The target was a probable zinc-binding domain-containing protein from Verrucomicrobiae.

Target sequence: MDIFGDTDPKKMPPGFFFRALGLDYSTAVRANPALQNYTVAPRHWYLDARFRCAACPADFVWSAQEQRAWFEDYGFYVDSRPTLCPRCRADRRNARRLRREYDASVTLARSSGNTEQKVRIVQIVDELESC

Starting minibinder sequence: SMKARMRRELERRLSPDQSVDEKVEVLMDVGERNKKEIEESEDPDDEDQRDLRRHITSLLNVLEFLQQSAGTESPARQEAILKQALDAFLKRIQ

The predicted pose of the binder on its target:
């Protein structure tokens, strides 16, 4: 049922756009609720939306097309959004990758512990601490 | 449980005889209080509370629309929107 489908996105309250700092209505893309993972209310429009990064003072834009992929292709829940700018997201992915490598290396070091493996572990720790 | 407490409070405070505005006021009060309680719990591993917060947030967005549209949308449309949102929400907190 399409209870908001004909509603002008300019008339939708701020909560429907995550209370974004700014919206660009010229970028409006009609959403497809049938592809969304929602419970109470689907999203009927995606708009370029500006947010403040949770980890740094930068603002970033979450584009309407990224929102469509997020909700309709990847199936993320309709009340979810990115909280970090692209730079901080990349840093977080890199830190997670290094953490996984560290965990794998520490598990194996119990049995062998050669110099090269120990040097790599120190490098990973140094890199994680600089983040 | 928090769901059970919410169900009991809603059953006590909601009535078919209430206007849309009266129902929205009750639902906003219950939803905002329980959302705040979840946010203050500091248990990121409780997926049931996290899901409940998501359901409450979605309901609150619809309620905000009903508050803002009380002069521009017909009463029948407001009632239909509220019924659909409340039915979906109650199903999630069974």
């Amino acid at each position: 049922m399409d209870i908001f489908g004909d509603t002008d996105p300019k008339k939708m309250p701020p909560g429907f756009f995550f209370r974004a700092l700014g919206l660009d209505y010229s970028t409006a893309v009609r959403a497809n609720p049938a592809l969304q993972n929602y419970t109470v209310a689907p999203r009927h429009w995606y708009l370029d939306a500006r947010f403040r990064c949770a980890a740094c003072p930068a603002d970033f834009v979450w584009s309407a097309q990224e929102q469509r992929a997020w909700f309709e292709d990847y199936g993320f829940y309709v009340d979810s959004r990115p909280t970090l700018c692209p730079r901080c997201r990349a840093d977080r992915r890199n830190a997670r990758r290094l953490r996984r490598e560290y965990d794998a290396s520490v598990t194996l070091a119990r049995s062998s512990g050669n110099t090269e493996q120990k040097v790599r572990i120190v490098q990973i720790v140094d890199e994680l601490e600089s983040c | 449980s928090m769901k059970a407490r919410m169900r009991r409070e809603l059953e006590r405070r909601l009535s078919p005889d209430q206007s849309v505005d009266e129902k929205v006021e009750v639902l906003m009060d219950v939803g905002e209080r329980n959302k705040k309680e979840i946010e203050e719990s500091e248990d990121p591993d409780d997926e049931d509370q996290r899901d409940l917060r998501r359901h409450i947030t979605s309901l609150l967005n619809v309620l905000e629309f009903l508050q803002q549209s009380a002069g521009t949308e017909s009463p029948a449309r407001q009632e239909a929107i509220l019924k659909q949102a409340l039915d979906a929400f109650l199903k999630r907190i069974q």

All structures and outcomes below were computed, and none was tested experimentally.

## Candidate 1

The binder edits were Arg54 to His, His55 to Met and Glu64 to Tyr in helix 3, and Arg92 to Tyr in helix 4. Arg54 had rested on target Tyr77, His55 and Arg92 had met target Thr39, and Glu64 had formed a salt bridge with target Arg19. The combination greatly destabilized the predicted complex and was dropped. No reliable binding arrangement emerged, so no single edit could be blamed.

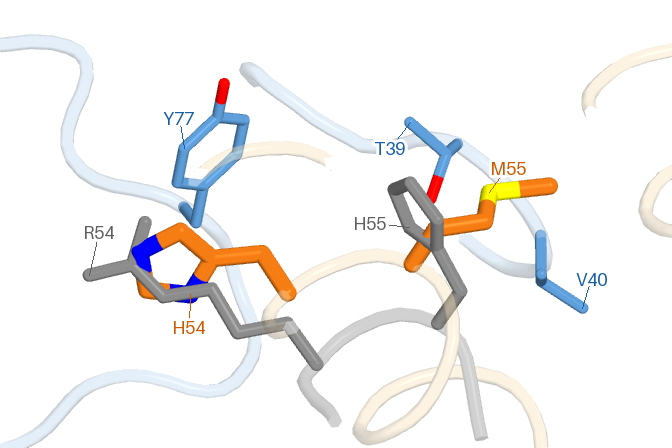
Arg54 to His and His55 to Met near target Thr39, Val40 and Tyr77, with old side chains gray, new ones orange and target residues blue. These views use one predicted model apiece and draw its polar contacts as dashes; the description keeps to bonds found in a majority of the models.

## Candidate 2

The edits were Arg54 to Glu, beside target Tyr77, and Phe65 to Trp, where the helix 3 ring had lain against target Phe4, Met12 and Pro13. Introducing them left predicted affinity about unchanged, and the starting design remained the running best. Trp65 still covered target Phe4 and Pro13. Binder Ser58 and Asn61 gained hydrogen bonds to target Asp79, perhaps offsetting contacts lost around target Val40.

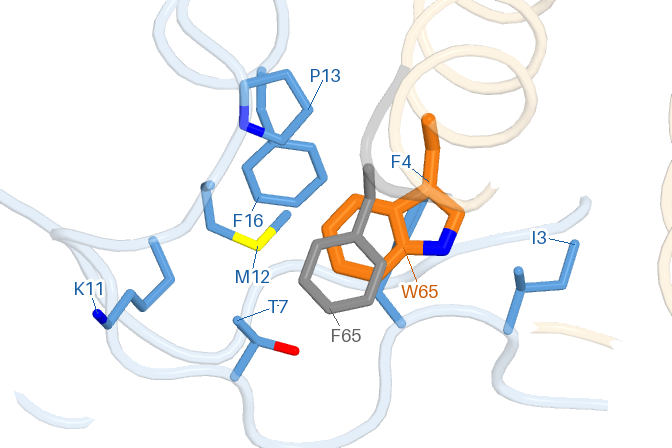
Phe65 to Trp near target Phe4, Met12 and Pro13.

## Candidate 3

Glu64 to Met replaced the partner of target Arg19. In helix 4, Ile81 to Tyr enlarged a residue touching target Ile3 and Phe4, and Ala85 to Trp enlarged one grazing target Val40. Relative to the running best, these edits seemed to strongly disfavor complex formation and were discarded. The binder could not be placed reliably; crowding by the new rings or the missing charge may have contributed.

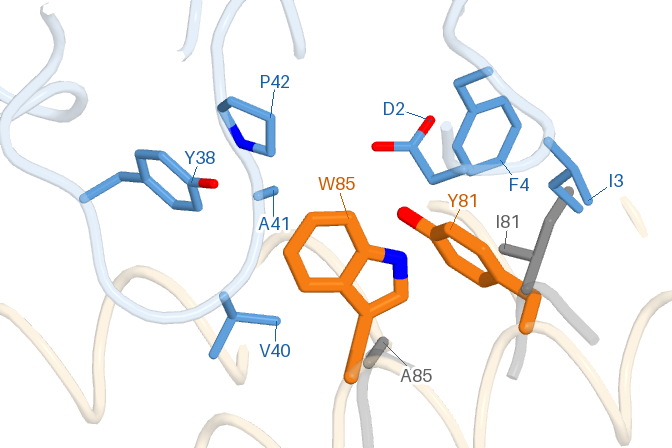
Ile81 to Tyr and Ala85 to Trp near target Ile3, Phe4 and Val40.

## Candidate 4

The edits were Asn61 to Glu in helix 3, and Gln84 to Tyr and Ala88 to Lys in helix 4. Asn61 had touched target Gly15 and Phe16, Gln84 had touched target Met1 and Ile3, and Ala88 had only brushed target Thr39 and Val40. Per the model, the set probably enhanced recognition of the target, and it became the running best. Glu61 added a salt bridge to target Arg43, Tyr84 hydrogen-bonded to the backbone of target Val40, and Lys88 lay along that valine. The longer side chains plausibly reached more of the target, although their contributions were not separated.

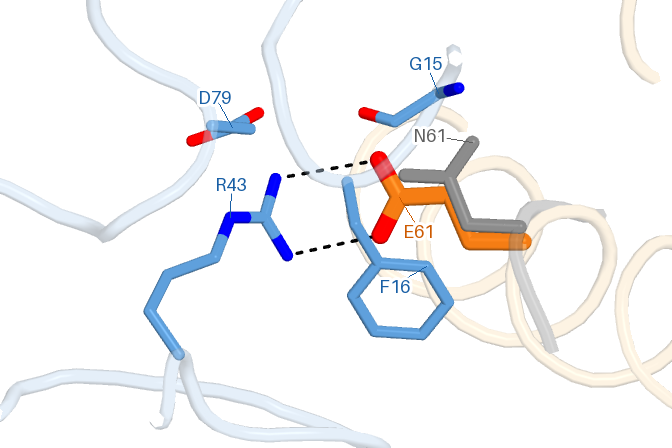
Asn61 to Glu near target Gly15, Phe16, Arg43 and Asp79.

## Candidate 5

Glu61 to Asn reverted the partner of target Arg43. It came with two helix 4 edits: Arg77 to His, at a residue hydrogen-bonded to target Ile3 and Thr7, and Ile81 to Leu, at one now just reaching target Ile3. Together they destabilized the predicted complex and were not kept. Leu81 met target Ile3 and Phe4, but the links to target Arg43 and Thr7 disappeared, and those losses may have outweighed the extra packing.

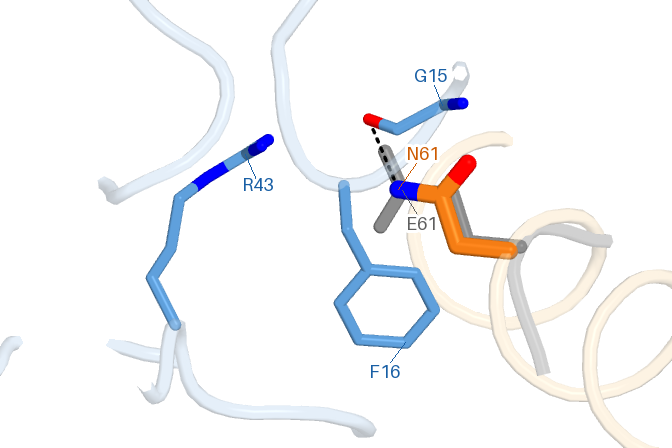
Glu61 to Asn near target Gly15, Phe16 and Arg43.

## Candidate 6

The edits were Ser58 to Asn, Phe65 to Tyr and Gln68 to Trp in helix 3, plus the reversion Tyr84 to Gln. Ser58 had hydrogen-bonded to the backbone of target Val40 and Ala41, Phe65 and Gln68 had flanked target Pro13, and Tyr84 had touched target Met1, Ile3 and Val40. Introducing the set increased predicted affinity, giving a new running best.

Asn58 extended its backbone hydrogen bonds to target Thr39 and also touched target Tyr77. Tyr65 kept the earlier ring's contacts, while Trp68 covered target Pro13 and Pro14 and bonded to the backbone of target Lys11. Binder Arg53 also paired with target Asp79. Amides suit exposed loop backbone and aromatic rings stack well on proline, so either feature could have helped.

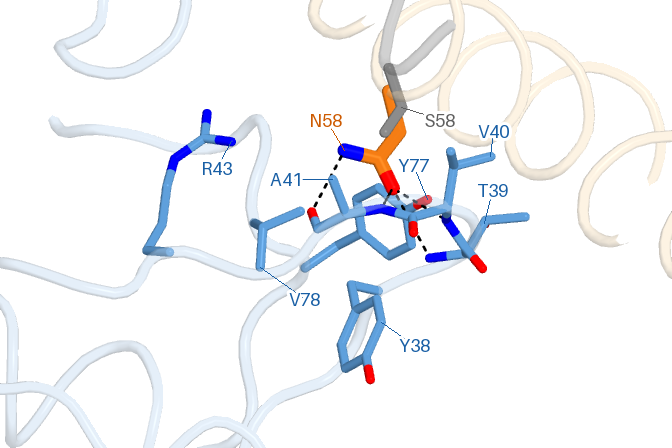
Ser58 to Asn near target Thr39, Val40, Ala41 and Tyr77.

## Candidate 7

The edits were Arg54 to Tyr, Leu59 to Ala and Arg92 to Asn, at residues that had met target Tyr77, Val40 (faintly) and Thr39, respectively. They seemed to strongly disfavor complex formation relative to the running best and were dropped. Tyr54 still touched target Tyr77, but Asn92 scarcely reached target Thr39, and binder Val62 lost target Val40. Shortening two side chains may have loosened the fit around this loop.

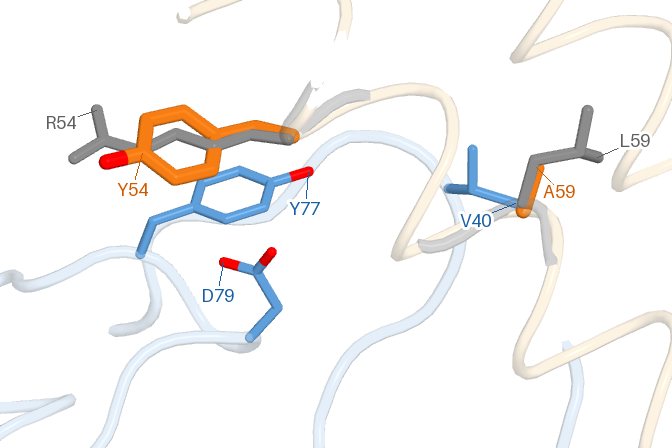
Arg54 to Tyr and Leu59 to Ala near target Val40, Tyr77 and Asp79.

## Candidate 8

Pro44 to Asp altered a binder loop with no lasting target contact. Glu61 to Asn replaced the partner of target Arg43, and Tyr65 to Phe removed the hydroxyl from the ring against target Phe4, Met12 and Pro13. Per the model, these edits probably impaired recognition, and none was kept. Phe65 held its contacts, but the salt bridges to target Arg43 and Asp79 both vanished, which may have contributed.

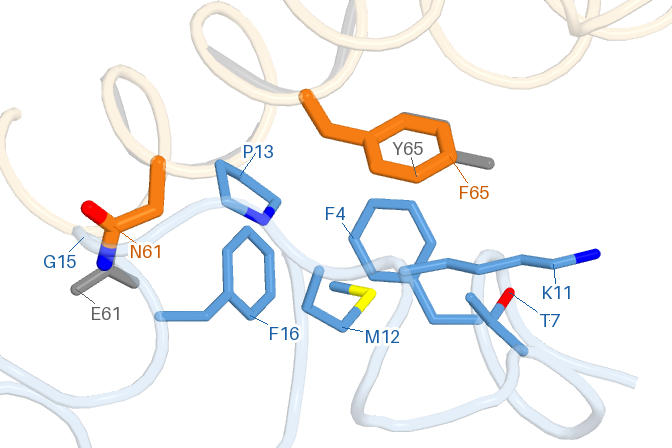
Tyr65 to Phe and Glu61 to Asn near target Phe4, Met12, Pro13 and Phe16.

## Candidate 9

Arg53 to Lys and Glu64 to Leu changed the helix 3 residues that formed salt bridges with target Asp79 and Arg19, respectively. The pair destabilized the predicted complex and was set aside. Neither replacement held a consistent target contact. Leucine could not pair with arginine, and lysine apparently failed to substitute for arginine's longer reach despite carrying the same charge.

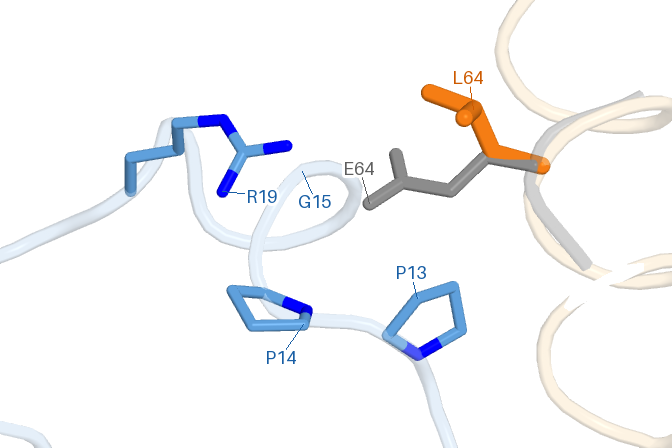
Glu64 to Leu near target Pro13, Gly15 and Arg19.

## Candidate 10

The edits were Glu61 to Met, at the residue contacting target Phe16 and Arg43, and Gln84 to Lys, beside target Ile3. Introducing them left predicted affinity roughly the same, and the running best stood. Met61 and Lys84 retained the nonpolar contacts, and binder Tyr65 also reached target Phe16. The salt bridge to target Arg43 thus appeared dispensable here, perhaps because packing compensated.

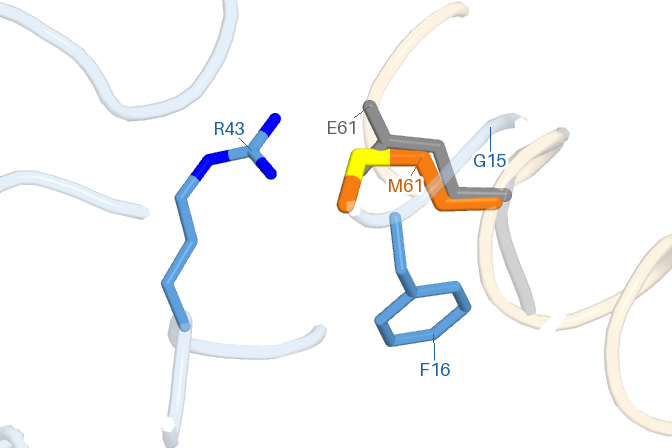
Glu61 to Met near target Gly15, Phe16 and Arg43.

## Candidate 11

Helix 3 received Arg54 to Tyr, Asn58 to Tyr, Leu59 to Met and Tyr65 to Leu. Arg54 had met target Tyr77, Asn58 had bonded to the target backbone from Thr39 to Ala41, Leu59 had grazed target Val40, and Tyr65 had covered target Phe4, Met12 and Pro13. Against the running best, the set seemed to strongly disfavor complex formation and was discarded. No dependable arrangement was found, possibly because both the amide and the ring were lost.

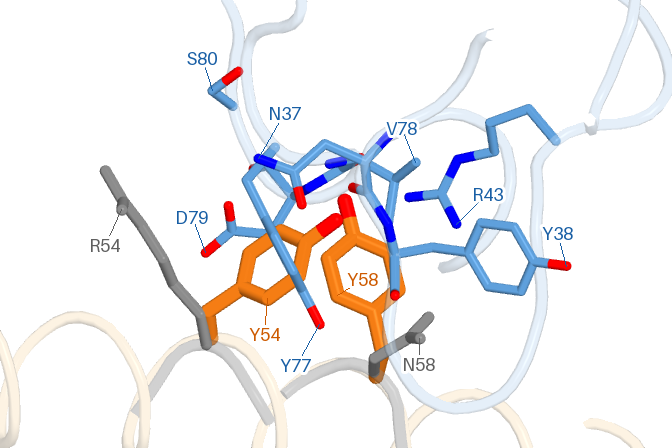
Asn58 to Tyr and Arg54 to Tyr, overlaid on the earlier design's pose, near target Tyr38, Arg43, Tyr77 and Asp79.

## Candidate 12

The edits were Leu59 to Ile, at the margin of target Val40, and Arg92 to Met, against target Thr39. Per the model, they probably impaired recognition, and they were not kept. Ile59 met target Val40 more fully, but Met92 had no stable partner, and binder Asn58 and Lys88 each lost an interaction with that valine. The hold on this loop may have weakened overall.

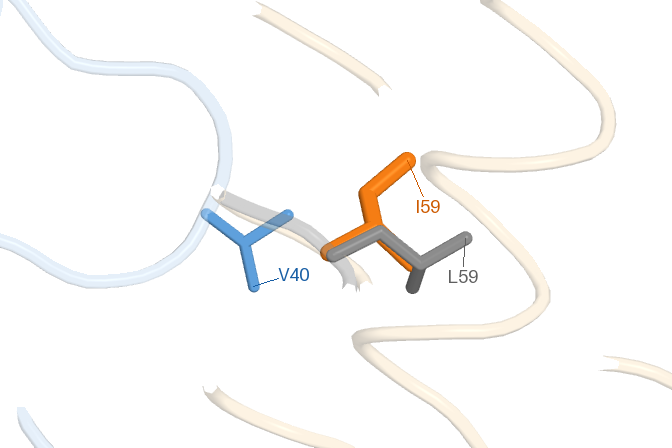
Leu59 to Ile beside target Val40.

## Candidate 13

The edits were Trp68 to Met, Arg77 to Met and Lys88 to Met. The old residues had hydrogen-bonded to the backbone of target Lys11, Ile3 and Val40, respectively, and Lys88 had also paired with target Asp2. The set greatly destabilized the predicted complex and was dropped. Met68 still lay on target Pro13 and Pro14, but all those polar links were gone, probably because methionine's side chain cannot donate hydrogen bonds.

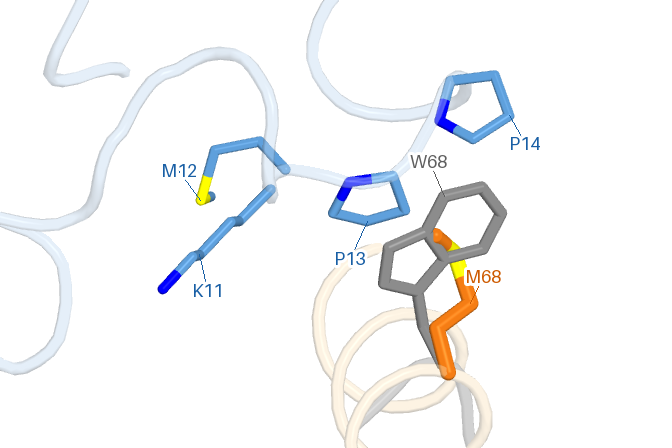
Trp68 to Met near target Lys11, Pro13 and Pro14.

## Candidate 14

The edits were Arg53 to Lys, Tyr65 to Leu, Ala85 to Ile and Arg92 to Tyr. The old residues had faced, in order, target Asp79, the patch around Phe4 and Pro13, Val40 and Thr39. Introducing these edits sharply decreased predicted affinity, and none was carried forward. The binder's placement was too uncertain to assign a cause, although Candidate 11, with the same outcome, had also carried Leu65.

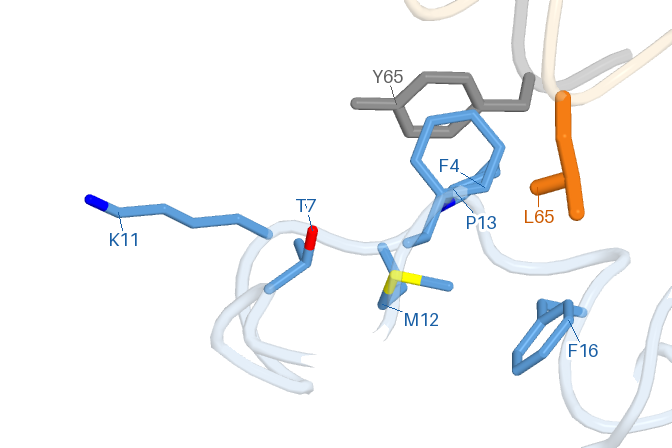
Tyr65 to Leu near target Phe4, Met12, Pro13 and Phe16.

## Candidate 15

Arg54 to Gln changed a residue against target Tyr77, and Phe89 to Asn changed a helix 4 residue that by now only skimmed target Val40. Relative to the running best, the pair seemed to favor complex formation, and both edits were carried forward. Gln54 touched target Tyr77 and Asp79, binder Glu61 regained target Gly15, and Asn89 made no persistent contact. These small shifts did not clearly explain the gain.

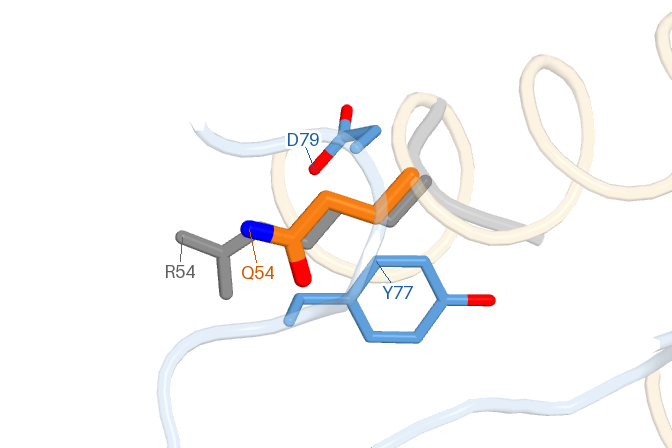
Arg54 to Gln near target Tyr77 and Asp79.

## Candidate 16

The edits were Asp51 to Pro, at a helix 3 position with no regular target contact, and Arg92 to Lys, against target Thr39. Per the model, they probably impaired recognition severely, and they were dropped. Lys92 still touched target Thr39, and only the contact between binder Glu61 and target Gly15 was lost, which hardly accounted for the decline. Proline may have disturbed the helix, but it was not tried alone.

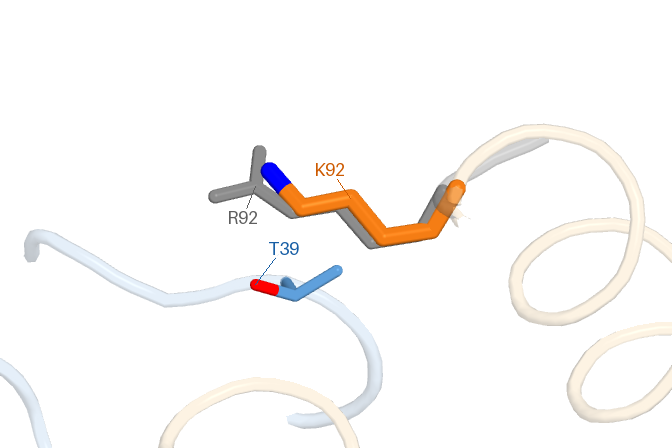
Arg92 to Lys beside target Thr39.

## Candidate 17

Glu64 to Tyr replaced the residue contacting target Pro13 and Arg19, and Ala85 to Ser made a position near target Val40 polar. The pair greatly destabilized the predicted complex and was not kept. No trustworthy placement emerged. Loss of the salt bridge was a plausible cause, although every edit at position 85 had also accompanied a large decline.

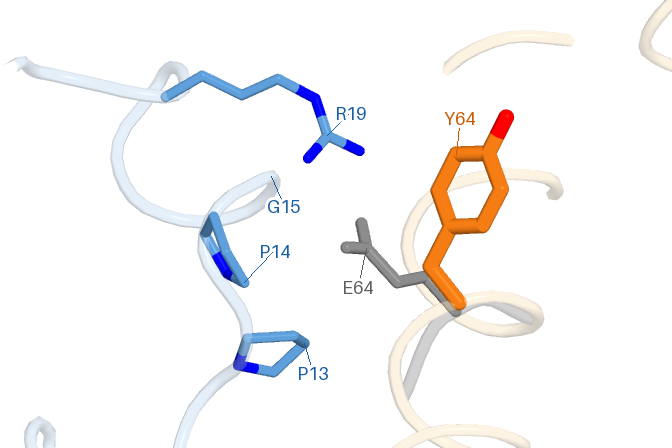
Glu64 to Tyr, overlaid on the earlier design's pose, near target Pro13, Gly15 and Arg19.

## Overall best design

Candidate 15 was the overall best, with a confidently modelled interface and far better predicted binding than the start. It carried Arg54 to Gln, Ser58 to Asn, Asn61 to Glu, Phe65 to Tyr, Gln68 to Trp, Ala88 to Lys and Phe89 to Asn.

Final sequence: SMKARMRRELERRLSPDQSVDEKVEVLMDVGERNKKEIEESEDPDDEDQRDLRQHITNLLEVLEYLQWSAGTESPARQEAILKQALDKNLKRIQ

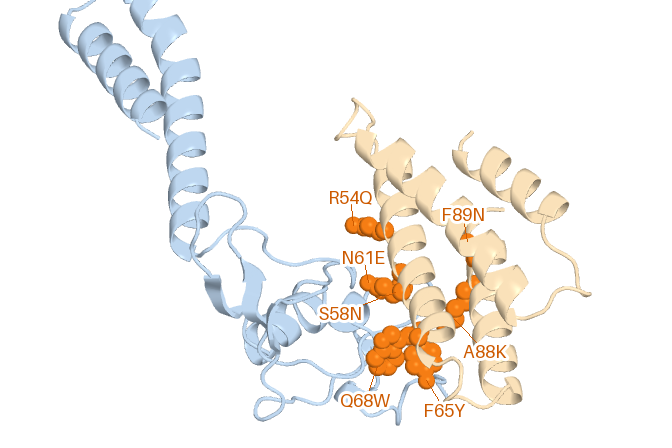
The final complex, with the target pale blue, the binder pale orange and side chains differing from the start as orange spheres.

The predictions favored a binder whose helices 3 and 4 combined nonpolar packing with hydrogen bonds to the target's backbone, although edits always came in groups and individual preferences were inferred. The target patch around Phe4, Met12 and Pro13 suited aromatic rings at binder positions 65 and 68, with binder Val62 and Ile81 also covering target Phe4. The target loop from Thr39 to Ala41 suited binder Asn58, His55, Lys88 and Arg92, and the backbone of target Ile3 suited binder Arg77. Binder Glu64 and Arg53 supplied opposite charges to target Arg19 and Asp79. There was more latitude at binder position 61, where Glu and Met fared similarly, and at 54, which accommodated Arg, Gln or Glu.

The predictions disfavored designs that replaced binder Glu64, Arg92, Arg53, Arg77 or Ala85, put Leu at 65 or Tyr at 54, exchanged several hydrogen-bond donors for methionine, or placed proline at 51 in helix 3.